Substitutions in a minibinder against a YCII-related protein

The target was a bacterial YCII-related domain-containing protein.

Target sequence: MTEYLYRIQPTRPEMLSDGGTPRENKIIQAHFDYLEALAADGTVTLAGRTLNADPTAFGIVLLNADEASARSIVDNDPAVVQGVMRAELFPFRTALRGAT

Starting binder: GETYKEKAERLRQMSNEELLDELAELAIEALKKAGLLDTDDEDEANEAFKKYIKERYADSPEVKVLIFSSMILNPKPFGRVFKHAKEKLRGQQ

All structures and binding changes here were computed predictions, not measurements.

In round 1, when Lys7Leu and Lys64Ile were introduced into the binder, the predicted complex was far weaker. Lys7 in helix 1 had made no steady contact, and Lys64 in helix 4 had only grazed target Leu16 and Ser17. Such slight contacts did not explain why the variant could not be placed reliably. The starting design remained the incumbent, the best so far and the basis for further substitutions.

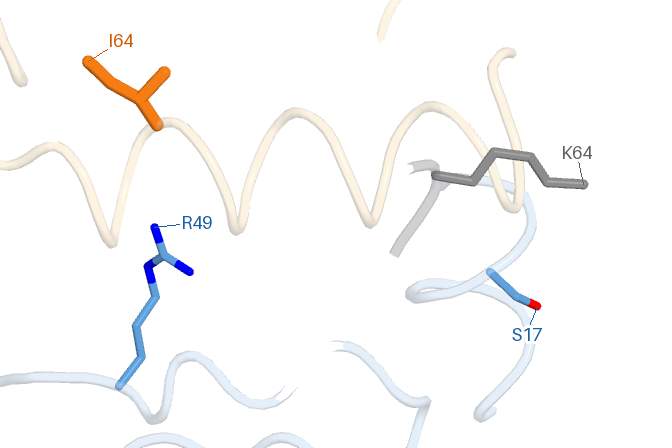
Lys64Ile overlaid on the earlier pose with target Ser17 and Arg49, showing the old side chain in gray, the new in orange and target residues in blue. Here and below, any dashes link polar atoms that lie close in one sampled model; the text follows the consensus of the predictions, so the two can differ.

In round 2, the predicted change in binding for Ile72Asn and Asn74Gly was a large decrease. Ile72 had rested against target Met15, Leu16 and Ile28, while Asn74 had brushed target Phe32 and Arg49. No dependable pose emerged. A polar amide probably suited that hydrophobic patch poorly, although glycine could also have loosened the loop.

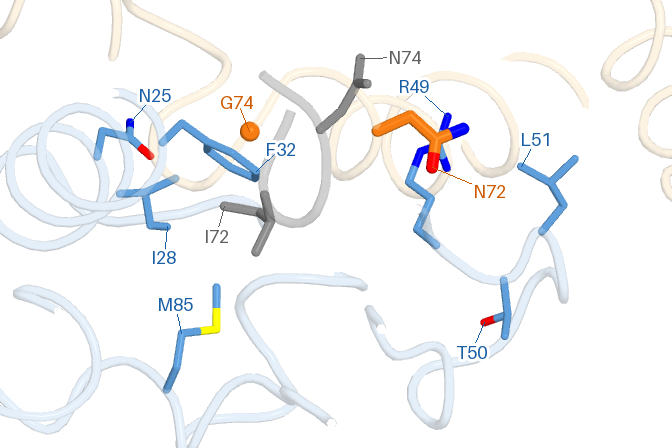
Ile72Asn and Asn74Gly overlaid on the earlier pose, with target Ile28, Phe32 and Arg49.

Under Val65Gln and Asn74Gly in round 3, modelled affinity fell sharply. Val65 had fitted against target Ser17, Ala53 and Asp54, where a longer, polar glutamine may have been awkward. The variant's placement was uncertain, and the glycine shared with round 2 could equally have been responsible.

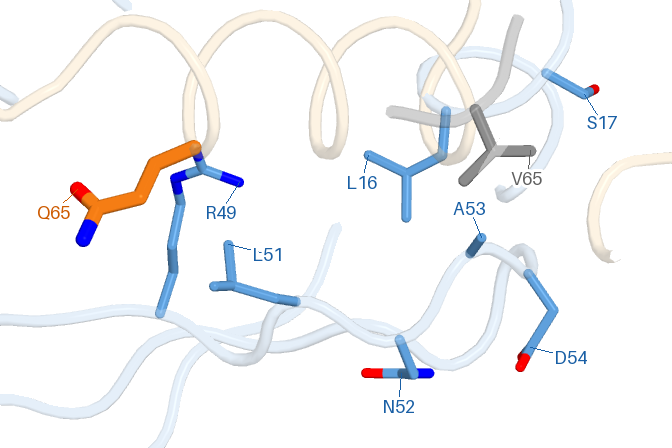
Val65Gln overlaid on the earlier pose, with target Ser17, Ala53 and Asp54.

When round 4 introduced Glu9Arg, Lys64Ile and Asn74Phe, the predicted complex was much weaker than the incumbent's. Glu9 had lacked a steady partner, and the other two had touched the target only lightly. Without a trustworthy new pose, the contacts offered no explanation.

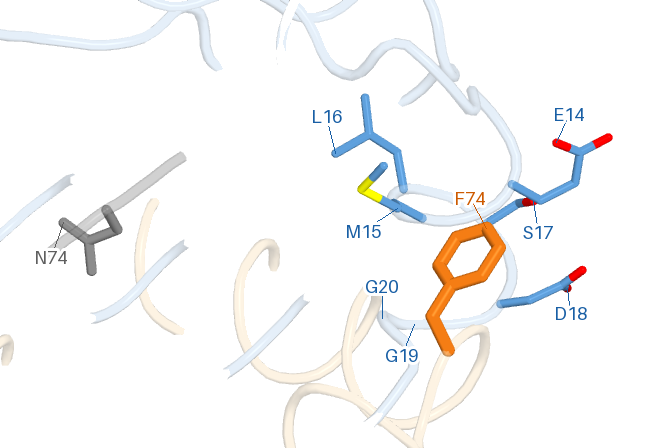
Asn74Phe overlaid on the earlier pose, with target residues Glu14 through Gly20.

In round 5, the computed change in binding for Asp40Glu and Asn74Phe was an increase, and this variant became the incumbent. Loop position 40 made no steady contact in either form. Where Asn74 had hardly reached the target, Phe74 nestled among target Ile8, Phe32, Leu35, Ala47, Gly48, Arg49 and Val61, and its backbone hydrogen-bonded to that arginine. Filling this largely hydrophobic pocket probably outweighed the loss of binder Asn46's hydrogen bonds to target Gly20 and Asn25, though neither substitution was tested alone.

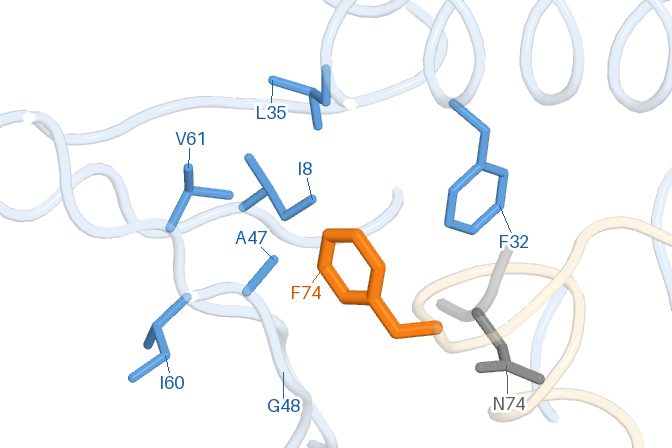
Asn74Phe with target Ile8, Phe32, Leu35 and Val61.

Under Glu42Asp, Lys64Arg and Phe68Glu in round 6, expected affinity dropped far below the new incumbent's, and no reliable pose was found. The first two substitutions conserved charge at marginal contacts. Phe68, however, had lain across target Leu16, Ser17, Asp18 and Gly19, so trading its ring for a carboxylate near an aspartate was the likeliest cause.

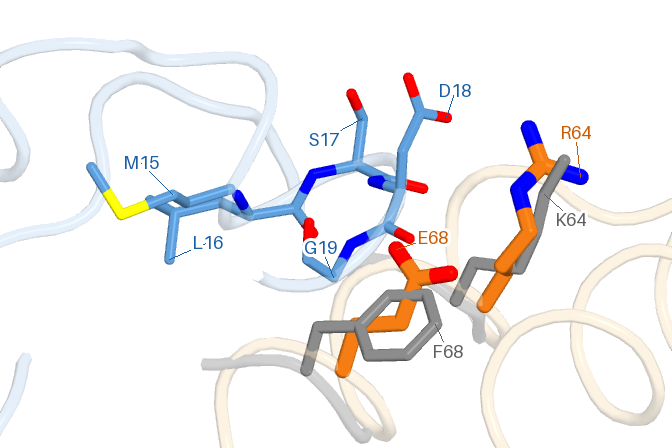
Phe68Glu and Lys64Arg overlaid on the earlier pose, with target Met15 through Gly19.

When Arg12Tyr, Val65Pro and Leu66Lys were introduced in round 7, the modelled complex was far weaker. Position 12 still met target Leu51, but the binder shifted. Position 65 exchanged target Ala53 and Asp54 for Ser17, and position 66 lost target Ala53. Proline, which lacks a backbone amide hydrogen, may have distorted helix 4. A new salt bridge from binder Lys64 to target Asp18 apparently could not compensate.

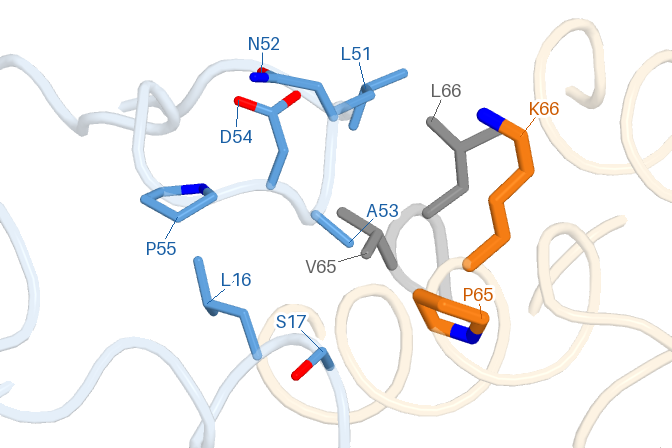
Val65Pro and Leu66Lys with target Ser17, Ala53 and Asp54.

For Pro61Met and Phe74Trp in round 8, the predicted change was a large decrease in binding. Pro61 had skimmed target Ala53, whereas Met61 leaned on target Ser17. Trp74 stayed in the pocket and hydrogen-bonded to the backbone of target Gly48, but lost the contact with target Phe32 and the hydrogen bond to Arg49. The larger ring may have fitted less well, or removing the proline may have disturbed helix 4.

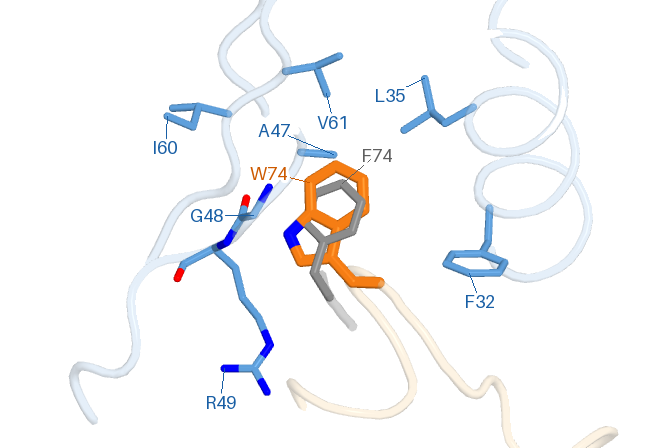
Phe74Trp with target Phe32, Leu35, Gly48 and Arg49.

Under Glu9Arg and Lys33Glu in round 9, predicted affinity moved upward, and both were carried forward in a new incumbent. Neither position, in helices 1 and 2 respectively, touched the target steadily before or after, so contacts did not explain the gain. With Glu9Arg and Asn74Phe now both accepted, suspicion for round 4 fell on Lys64Ile.

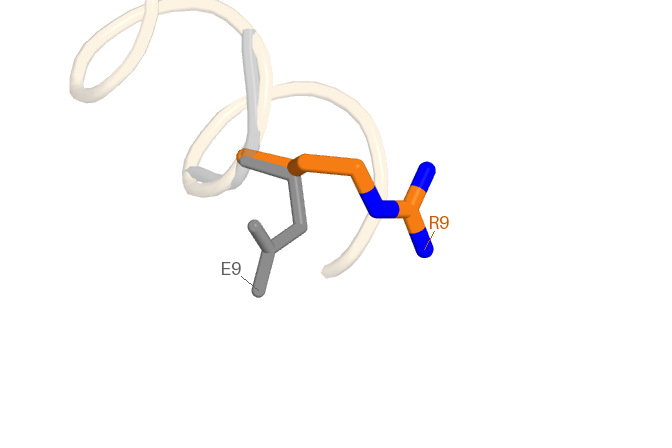
Glu9Arg, with no target residue near enough to draw.

When round 10 introduced Lys64Ile and Lys83Glu, the computed complex was much weaker. Position 64 still just grazed target Leu16 and Ser17, and position 83 in helix 5 remained without a steady partner. Elsewhere, binder Lys50, Val65 and Ile72 lost packing against target Gly20, Asp54 and Leu16 respectively, while other contacts formed, suggesting an indirect effect.

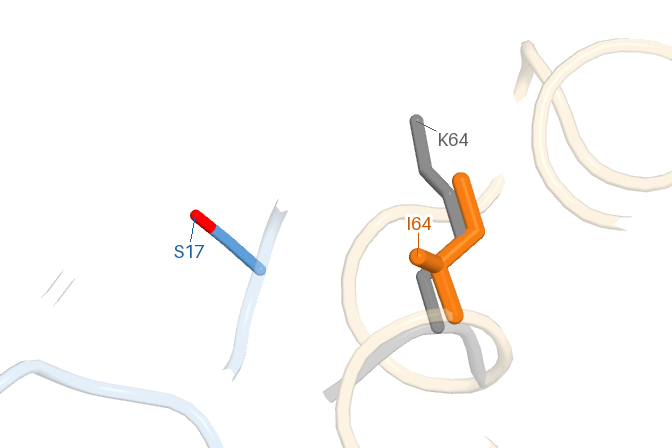
Lys64Ile with target Ser17.

In round 11, the modelled effect of Leu66Met, Ile72Thr and Pro75Gln was a large decrease in binding. Met66 kept the contact with target Ala53. Thr72 retained isoleucine's neighbours and hydrogen-bonded to the backbone of target Met15, while Gln75 hydrogen-bonded to target Arg49, which proline had only brushed. However, binder Leu73 lost target Met85, and Phe74 lost target Phe32 and Ala47. The added hydrogen bonds seemingly did not repay the poorer hydrophobic packing.

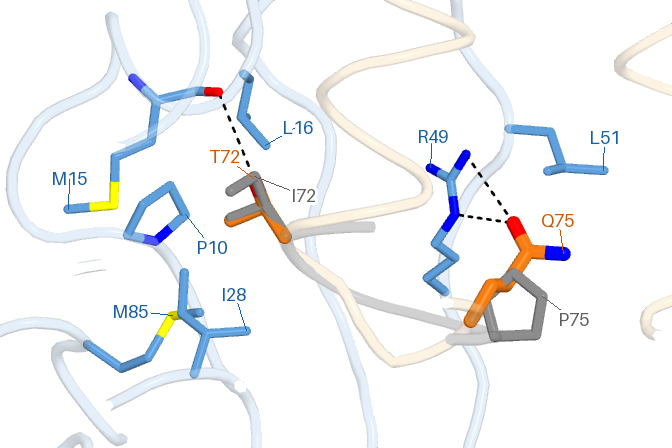
Ile72Thr and Pro75Gln with target Met15, Leu16, Ile28 and Arg49.

Under Lys5Glu and Lys64Ile in round 12, expected affinity fell steeply. Position 5 in helix 1 still lacked a steady contact and position 64 remained marginal, but binder Asp43 lost its salt bridge to target Lys26, and Lys50 and Lys54 lost packing against target Gly20 and Asp18. Every variant containing Lys64Ile had fared badly, although it never appeared alone. Lysine may have offered favorable charge near target Asp18.

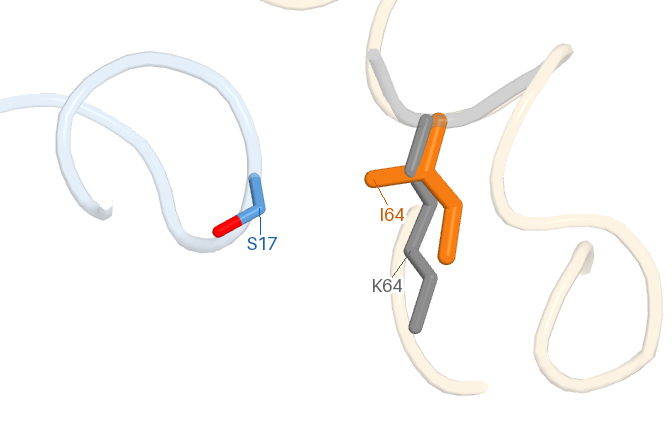
Lys64Ile beside target Ser17.

When Leu73Ser, Pro75Lys and Arg80Asn were introduced in round 13, the predicted complex was far weaker and its arrangement uncertain. Leu73 had sat among target Pro10, Leu16, Arg49, Ala57, Phe58 and Met85, Pro75 had been peripheral, and Arg80 had formed salt bridges with target Asp33 and Glu36. Losing either the hydrophobic bulk or the complementary charge could have been costly.

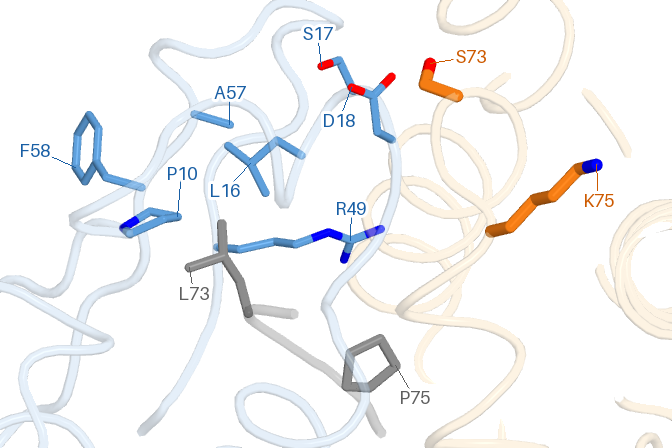
Leu73Ser and Pro75Lys overlaid on the earlier pose, with target Pro10, Leu16, Arg49 and Phe58.

For Glu62Gln and Val65Ala in round 14, the computed change in binding was a large decrease. Both positions still met target Ala53, but alanine no longer reached target Asp54, and binder Leu66 and Ile72 lost target Ala53 and Leu16 respectively. Valine's compact, branched shape may have helped seat helix 4, consistent with rounds 3 and 7.

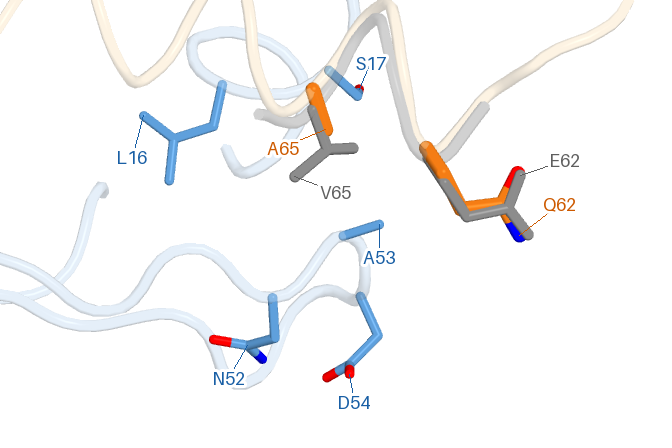
Val65Ala and Glu62Gln with target Ser17, Ala53 and Asp54.

Under Leu11Ile, Pro61Lys and Lys76Tyr in round 15, predicted affinity rose, and all three entered the incumbent. Position 11 in helix 1 had no steady contact either way, position 61 moved its light touch from target Ala53 to Pro55, and loop position 76 gave up glancing contacts with target Phe32 and Glu36. Meanwhile, binder Asn46 regained its hydrogen bonds to target Gly20 and Asn25, and Val65 regained target Ser17. The benefit looked indirect and could not be assigned to one substitution.

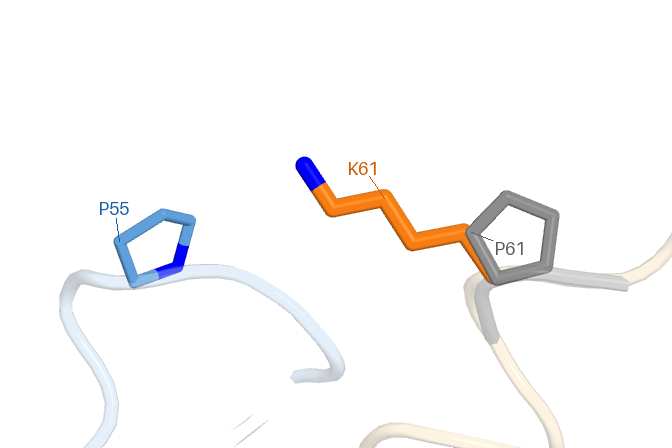
Pro61Lys with target Pro55.

When round 16 introduced Leu66Phe and Leu73Ser, the modelled complex was much weaker. Leu66 had contacted target Ala53, and Leu73 the patch around target Leu16 and Phe58. The binder shifted, leaving both new residues merely grazing target Asn76, and Ser73 also target Asp77. As in round 13, serine was probably too small and polar, though phenylalanine's bulk may have contributed.

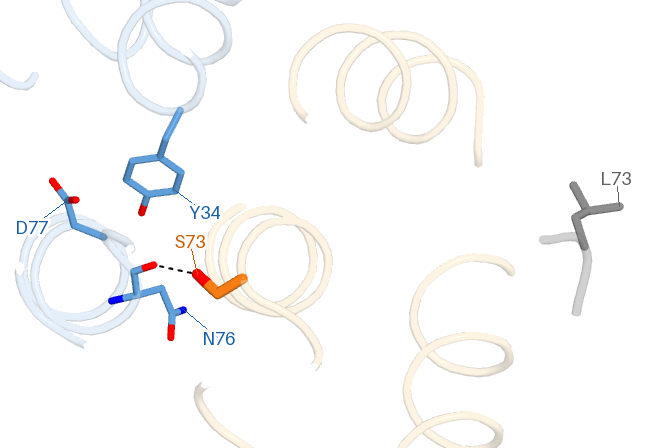
Leu73Ser, with the old binder overlaid on the new pose and target Tyr34, Asn76 and Asp77 drawn.

The best design came from round 15 and was predicted to bind far better than the start. It carried Glu9Arg, Leu11Ile, Lys33Glu, Asp40Glu, Pro61Lys, Asn74Phe and Lys76Tyr.

Final binder: GETYKEKARRIRQMSNEELLDELAELAIEALKEAGLLDTEDEDEANEAFKKYIKERYADSKEVKVLIFSSMILFPYPFGRVFKHAKEKLRGQQ

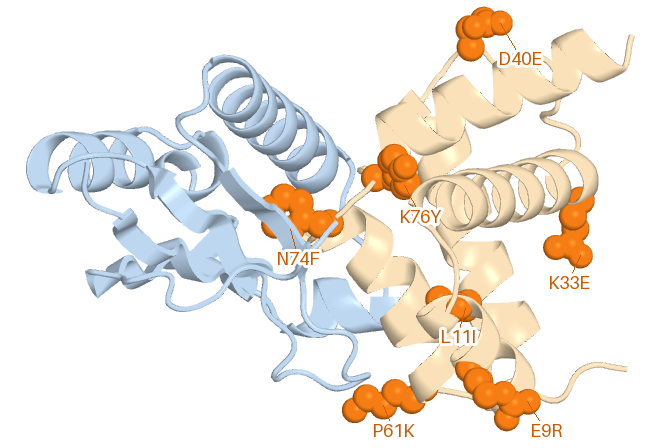
The final complex, with the target pale blue, the binder pale orange and side chains that differ from the start as orange spheres.

The predictions favored a hydrophobic centre on binder helix 4 and the following loop: phenylalanine at 74 in the pocket by target Phe32 and Leu35, aliphatic Ile72 and Leu73 around target Leu16, aromatic Phe68 along target Leu16 to Gly19, and Val65 and Leu66 against target Ala53. Polar contacts completed the interface, with binder Arg80 pairing with target Asp33 and Glu36, Asp43 with target Lys26, Asn46 and Lys50 with the backbone of target Gly20, and Ser69 and Ser70 with target Arg49.

They disfavored variants with polar residues at 68, 72 or 73, glycine or tryptophan at 74, or replacements for Lys64, Val65 or Leu66. Because substitutions always came in groups, each of these preferences remained an inference.